# Designing a minibinder against a bacterial DUF4180 domain-containing protein

The target was a bacterial DUF4180 domain-containing protein, or possibly one domain of it.

Target sequence: MGDDRVFVYEQDKPRLRGGDDVLDLIGEAGYRGATWVAVPVGRLPEDFFSLRTGVAGEIVQKFANYRLGLAVVGDVADRAAASESFAAWVREADRGRQVWFVADLDELRTRLGRDT

Starting binder sequence: SFSPRFQEARRELIEGLKNSPEAIYRRLGVKSAGLSDEEFVQFAKNFLGMVPDESLRKLAERVLKAAQ

Folding the sequences together gives this model.
Amino acid sequence: MGDDRVFVYEQDKPRLRGGDDVLDLIGEAGYRGATWVAVPVGRLPEDFFSLRTGVAGEIVQKFANYRLGLAVVGDVADRAAASESFAAWVREADRGRQVWFVADLDELRTRLGRDT
Amino acid sequence: SFSPRFQEARRELIEGLKNSPEAIYRRLGVKSAGLSDEEFVQFAKNFLGMVPDESLRKLAERVLKAAQ
């Protein structure tokens, strides 16, 4: 098995649509014993970043139902600058353990190490 | 230490997963059926980390107990 704590969705995989493909990802992560799934920002559906669509809430709820954290990996600064609601969510998510926005996998692993 | 009790517990967990109303668990039942007994023990530990409902949790715990 790979890293027991983090399952990484690779940049070269298809962009997630938010339906059965997310459930497949969750199942694979659980099978491997992960507690967090890292998804590159470019692999999330664009509507994820428009909170009024409900897409982010639906995806995050799927992860939460299976006790998996979701780490969005990459730069979200332009999206946060364009939307106060998204920026507020990023700040609130940072306080919890359900969704994190991190620049790279090293930041994710460092943060997970501090929480032991 | 893969006793007949372990084999029965393993079969019961696989059947419980395959009969689950949740597609994620049915897929896990199919995938896990092909594991070696040693791999299956690790699978049961991983599966408990998903915090399954009580019936599936008890089946996975029986597997781990029988593997001791």
């Amino acid at each position: 098995m790979g890293d027991d704590r983090v399952f990484v969705y690779e940049q070269d995989k298809p962009r997630l649509r938010g339906g059965d493909d997310v459930l497949d990802l969750i199942g694979e992560a659980g099978y491997r014993g992960a507690t967090w799934v890292a998804v590159p920002v470019g692999r999330l559906p664009e509507d994820f970043f428009s909170l009024r669509t409900g897409v982010a809430g639906e995806i995050v709820q799927k992860f939460a139902n299976y006790r998996l954290g979701l780490a969005v990996v990459g730069d979200v600064a332009d999206r946060a600058a364009a939307s106060e609601s998204f920026a507020a969510w990023v700040r609130e998510a940072d306080r919890g353990r359900q969704v994190w926005f991190v620049a790279d996998l090293d930041e994710l692993r460092t943060r997970l190490g501090r929480d032991t | 230490s893969f006793s007949p009790r372990f084999q029965e517990a393993r079969r019961e967990l696989i059947e419980g997963l395959k009969n689950s109303p949740e597609a994620i668990y049915r897929r896990l039942g199919v995938k896990s059926a092909g594991l070696s007994d040693e791999e299956f023990v690790q699978f049961a530990k991983n599966f408990l980390g998903m915090v399954p409902d009580e019936s599936l949790r008890k089946l996975a715990e029986r597997v781990l107990k029988a593997a001791q």

All structures here were predicted, and every binding outcome was computed from them rather than measured.

Trial 1. The starting binder, the first parent sequence, was changed by F43M, and predicted binding was impaired. Phe43, in binder helix 3, had rested against target Tyr31, whereas the variant could not be placed reliably on the target. A flexible methionine may have been a poor substitute for a flat ring beside the tyrosine.

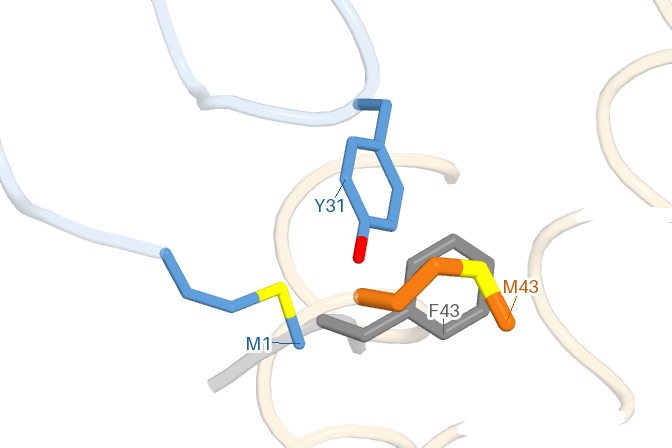
F43M is shown near target Met1 and Tyr31, with the old side chain gray, the new one orange and target residues blue. Only one of the repeated predictions is pictured each time, with dashes for its possible hydrogen bonds; the text goes by what most predictions agree on, which may be fewer bonds.

Trial 2. As a result of I24V/M50V, predicted affinity decreased. Ile24 in binder helix 2 had touched target Leu23, Ile26 and Tyr66, and Met50 in binder helix 3 had covered target Gly30. No dependable complex emerged. The shorter valines may have fallen short of these surfaces, but neither edit was tested alone.

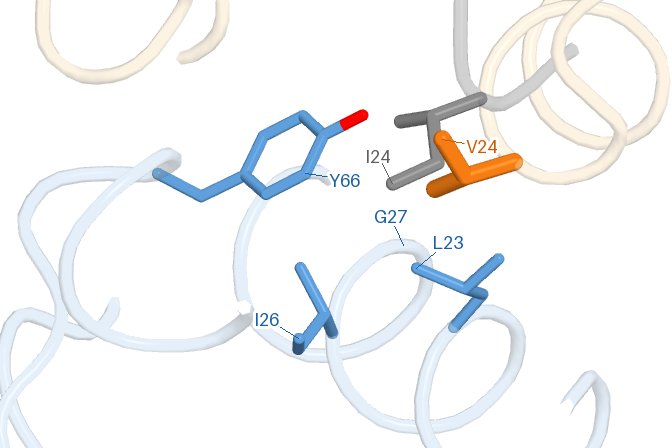
I24V is shown with target Leu23, Ile26, Gly27 and Tyr66.

Trial 3. Modelled binding by the E22K variant trailed that of the parent sequence. Glu22, in a binder loop, had hydrogen-bonded to target Tyr66. Lysine reverses the charge and cannot accept such a bond, but the variant's placement was too uncertain to show whether either difference mattered.

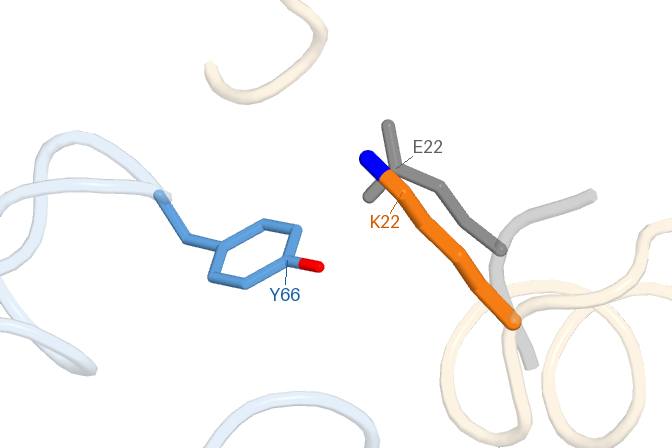
E22K is shown with target Tyr66.

Trial 4. The edits L28Y/M50R weakened predicted binding. Binder Leu28, in helix 2, had lain against target Tyr31, and binder Met50 against target Gly30. Larger, more polar side chains may have suited these nonpolar contacts poorly, although no trustworthy arrangement was found and the two effects could not be separated.

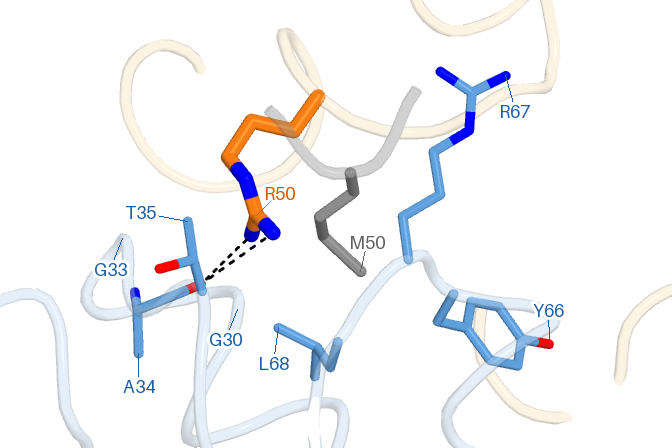
M50R is shown with target Gly30, Gly33, Ala34, Thr35, Tyr66, Arg67 and Leu68.

Trial 5. With F43L, computed affinity fell. The binder lost the ring that had met target Tyr31, and its position became uncertain. Leucine, like methionine, is hydrophobic, which suggested that hydrophobicity alone was not enough here.

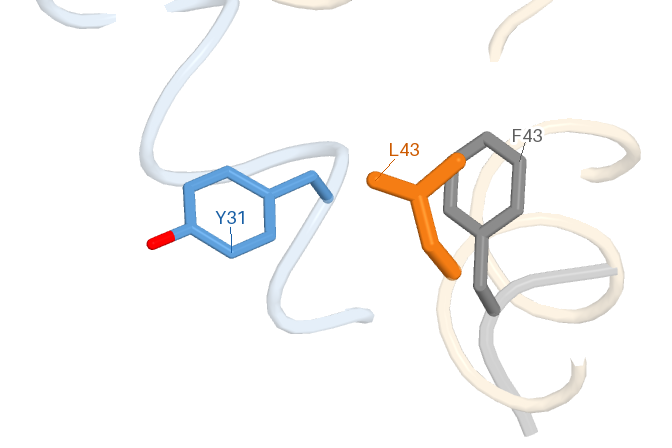
F43L is shown with target Tyr31.

Trial 6. Predicted binding by the I24M variant far surpassed that of the parent sequence. Where binder Ile24 had touched target Leu23, Ile26 and Tyr66, methionine lay against Gly27 and Tyr66. Glycine leaves a shallow space on a helix, which a longer, unbranched side chain could plausibly reach.

Elsewhere, binder Tyr25 replaced Glu22 as the hydrogen-bond partner of target Tyr66, binder Met50 gained contact with target Ile26, and binder Val51 shifted from target Arg67 to Tyr66. I24M was carried forward.

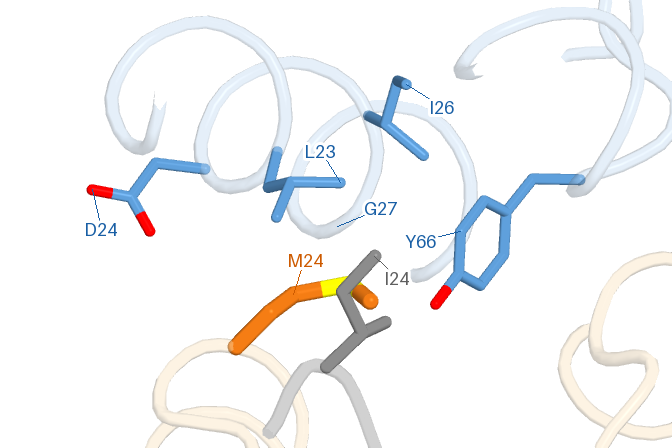
I24M is shown with target Leu23, Asp24, Ile26, Gly27 and Tyr66.

Trial 7. The new parent sequence was changed by F43L, and predicted binding was greatly impaired. Leucine still touched target Tyr31, but binder Met50 lost target Ile26. Binder Arg57 also left the vicinity of the like-charged target Arg67, which should have helped if anything. The phenylalanine's shape may have supported packing beyond its own contact.

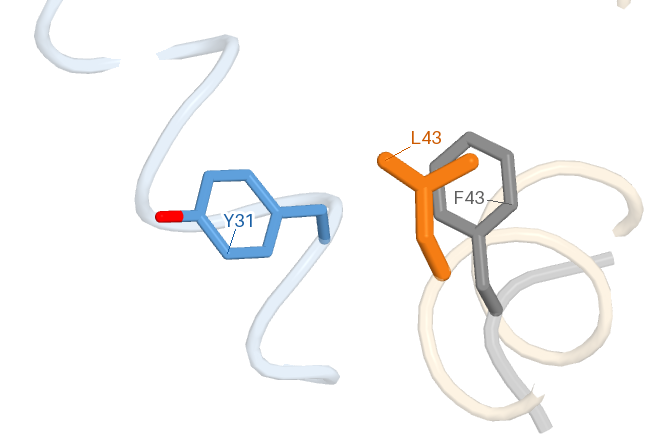
F43L is shown beside target Tyr31.

Trial 8. As a result of K31E, expected affinity dropped sharply. Lys31, in binder helix 2, had formed a salt bridge with target Glu28 while leaning on target Tyr31. Glutamate kept the tyrosine contact but lost the bridge. Placing a negative charge near the target's Glu28 probably introduced repulsion.

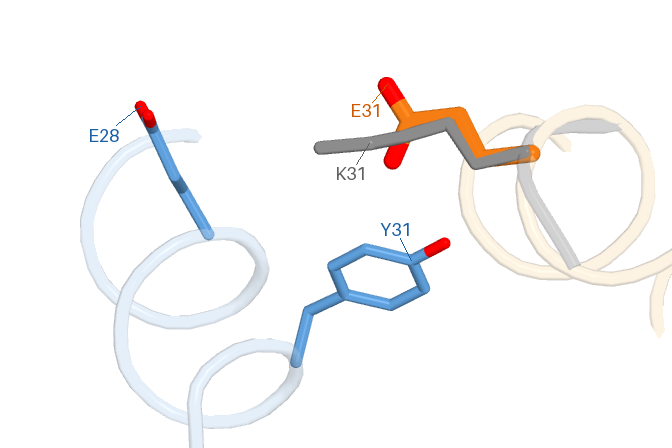
K31E is shown with target Glu28 and Tyr31.

Trial 9. Computed binding by the Y25M variant fell below that of the parent sequence. Tyr25, in binder helix 2, had both touched target Tyr66 and hydrogen-bonded to it, and methionine preserved only the packing. Binder Met50 and Val51 also lost target Ile26 and Tyr66, respectively. The ring and its hydroxyl seemed to help seat this whole region.

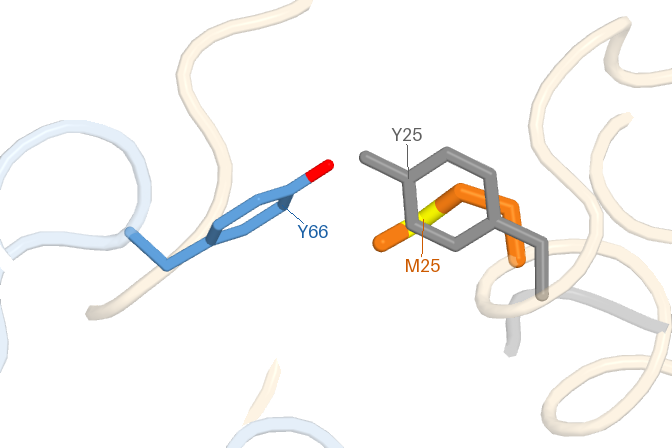
Y25M is shown with target Tyr66.

Trial 10. The edit F43Y severely weakened predicted binding. Although an aromatic ring remained available for target Tyr31, no reliable complex was obtained. The added hydroxyl may have lacked room or a polar partner, so binder position 43 appeared to need a ring that was also nonpolar.

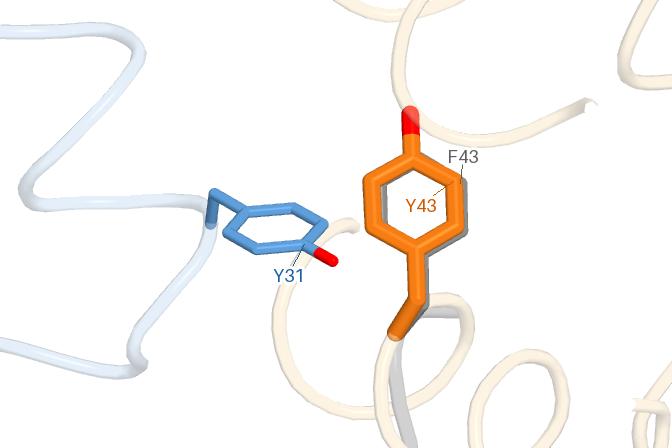
F43Y is shown with target Tyr31.

Trial 11. With R27K/G49S, predicted affinity increased. In binder helix 2, Lys27 retained the arginine's salt bridge to target Asp24 and added packing against that residue. In binder helix 3, Ser49 only grazed target Arg67, as glycine had. The closer fit of lysine offered one explanation, but neither edit was isolated. Both joined I24M in the parent sequence.

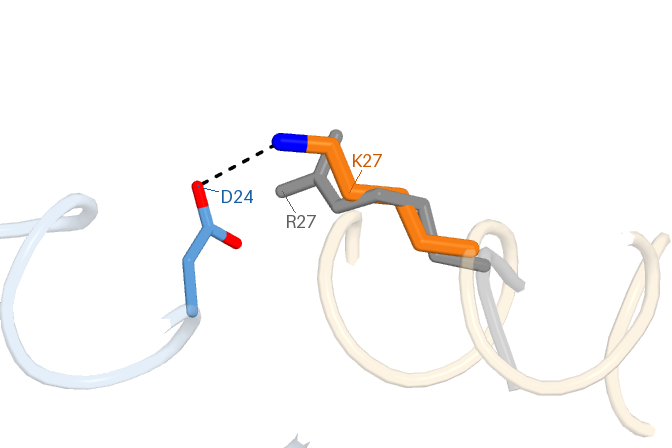
R27K is shown with target Asp24.

Trial 12. Modelled binding by the L35R variant lagged far behind that of the parent sequence. Arginine kept this binder loop's contact with target Tyr31 and added a hydrogen bond to it. However, target Tyr66 lost contact with binder Val51 and switched its hydrogen bond from binder Tyr25 back to Glu22. That rearrangement may have outweighed the new bond.

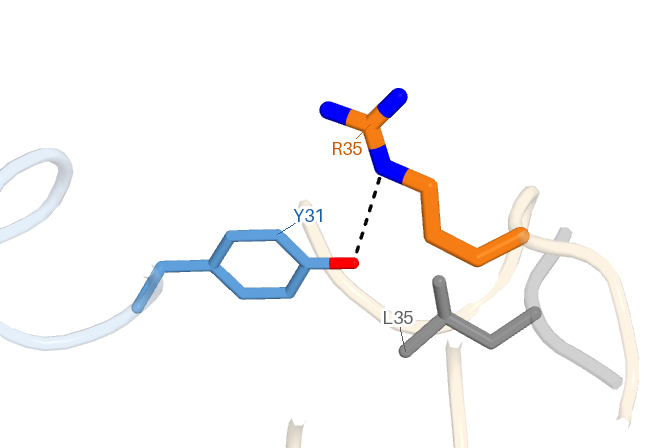
L35R is shown with target Tyr31.

Trial 13. The binder was changed by L28F, and predicted binding suffered greatly. Phenylalanine reached target Gly27 as well as Tyr31, but binder Met24 lost target Leu23 and binder Tyr25 lost its hydrogen bond to target Tyr66. The bulkier ring probably gained its contact by displacing its neighbors on helix 2.

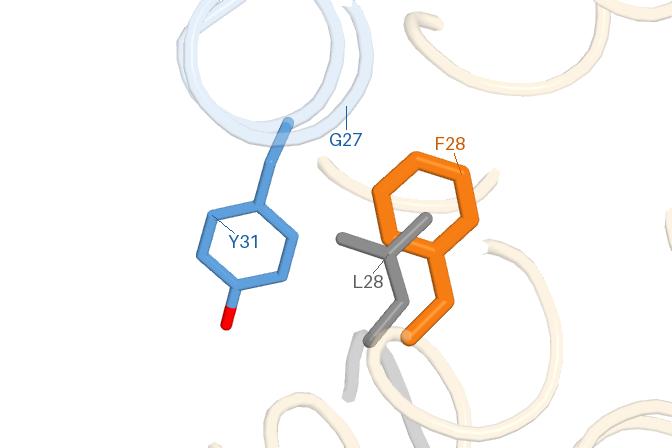
L28F is shown with target Gly27 and Tyr31.

Trial 14. As a result of K27E, computed affinity fell steeply. Binder Lys27 had packed and paired its charge with target Asp24, whereas glutamate made no lasting target contact. Repulsion in place of attraction was the likely cause, and a new contact between binder Met24 and target Ile26 did not compensate.

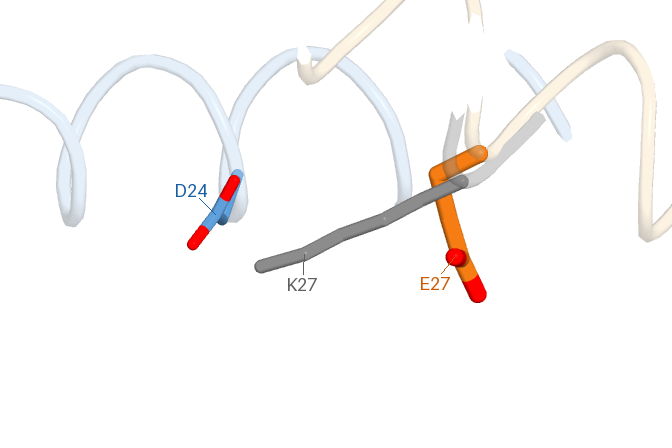
K27E is shown with target Asp24.

Trial 15. Predicted binding by the M50F variant surpassed that of the parent sequence. Binder Met50 had by then covered target Ile26, Gly30 and Tyr66. Phenylalanine kept these and added Gly27, although binder Val51 lost target Tyr66. A broad ring plausibly suited the flat helix surface exposed by the glycines. M50F was carried forward.

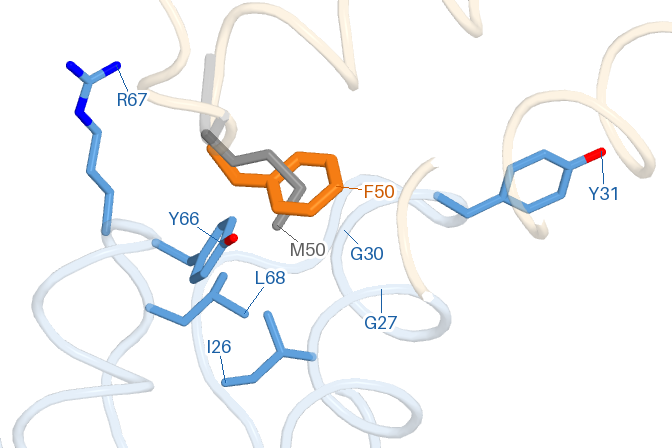
M50F is shown with target Ile26, Gly27, Gly30, Tyr31, Tyr66, Arg67 and Leu68.

Trial 16. The edit M24Y greatly impaired modelled binding. Binder Met24 had fitted against target Leu23, Gly27 and Tyr66, but the variant had no convincing bound position. A rigid, wide tyrosine may have been unable to enter the space that methionine occupied.

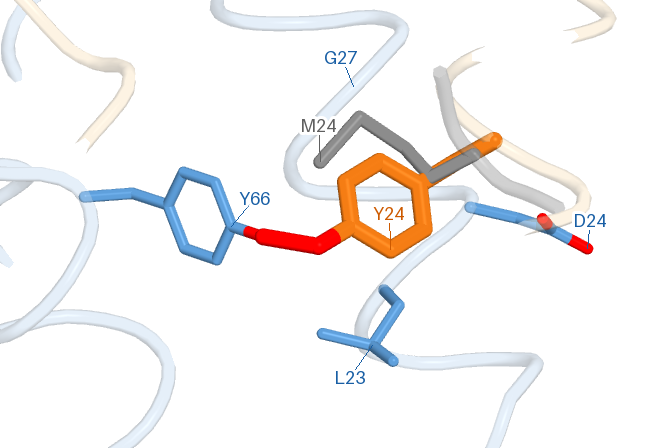
M24Y is shown with target Leu23, Asp24, Gly27 and Tyr66.

Trial 17. With K31L/F50D, predicted affinity decreased sharply. Binder Lys31 had rested on target Tyr31, and binder Phe50 on the patch around target Gly27 and Gly30. The variant could not be positioned with confidence. Burying aspartate against a nonpolar surface would probably be costly, though this trial did not separate the edits.

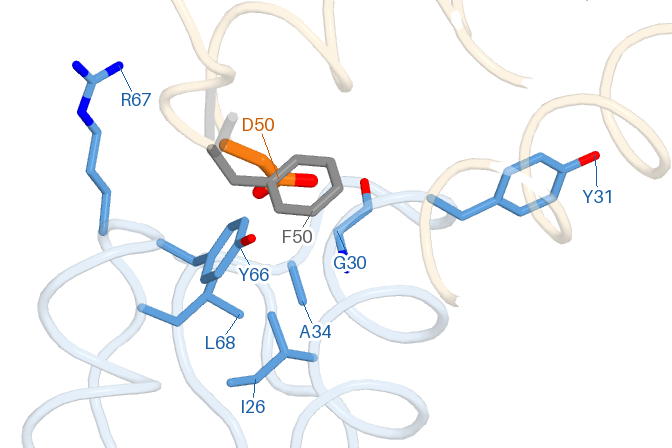
F50D is shown laid onto the earlier design's pose, with target Ile26, Gly30, Tyr31, Ala34, Tyr66, Arg67 and Leu68.

Trial 18. Expected binding by the K31I variant resembled that of the parent sequence. Binder Lys31 was no longer bridging to target Glu28, and isoleucine preserved its remaining contact with target Tyr31. A positive charge therefore seemed dispensable here. The edit was not kept.

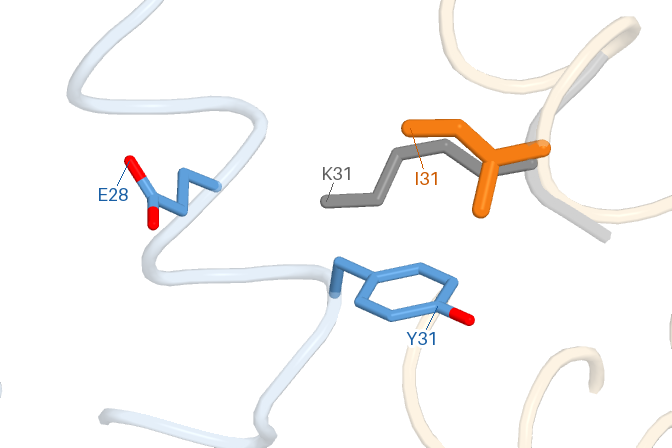
K31I is shown with target Glu28 and Tyr31.

The best design overall carried I24M/R27K/G49S/M50F. Its interface was modelled with confidence, and it was predicted to bind far better than the start.

Final binder sequence: SFSPRFQEARRELIEGLKNSPEAMYRKLGVKSAGLSDEEFVQFAKNFLSFVPDESLRKLAERVLKAAQ

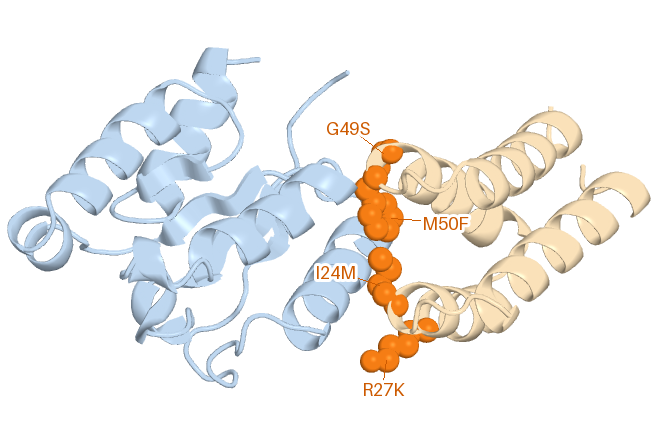
The final complex is shown with the target pale blue, the binder pale orange and side chains that differ from the start as orange spheres.

Against this target, the predictions favored close nonpolar coverage of the surface formed by Leu23, Ile26, Gly27, Gly30 and Tyr66. The binder did this best with a flexible methionine at 24 and a phenylalanine at 50, alongside a tyrosine at 25 that both touched and hydrogen-bonded to target Tyr66. Around target Tyr31, they favored binder Phe43, Leu28 and loop Leu35, while binder position 31 tolerated lysine or isoleucine. Binder Asn46 hydrogen-bonded to the backbone of that tyrosine but was never varied. Target Asp24 was best met by a positive side chain at binder position 27.

The predictions argued against glutamate at binder positions 27 and 31, bulky rings at 24 and 28, arginine at 35, and even conservative replacements for Phe43. Charged residues at binder position 50 also looked unfavorable, though they were tried only alongside other edits. An added contact did not help when it came with the loss of the hydrogen bond between binder Tyr25 and target Tyr66.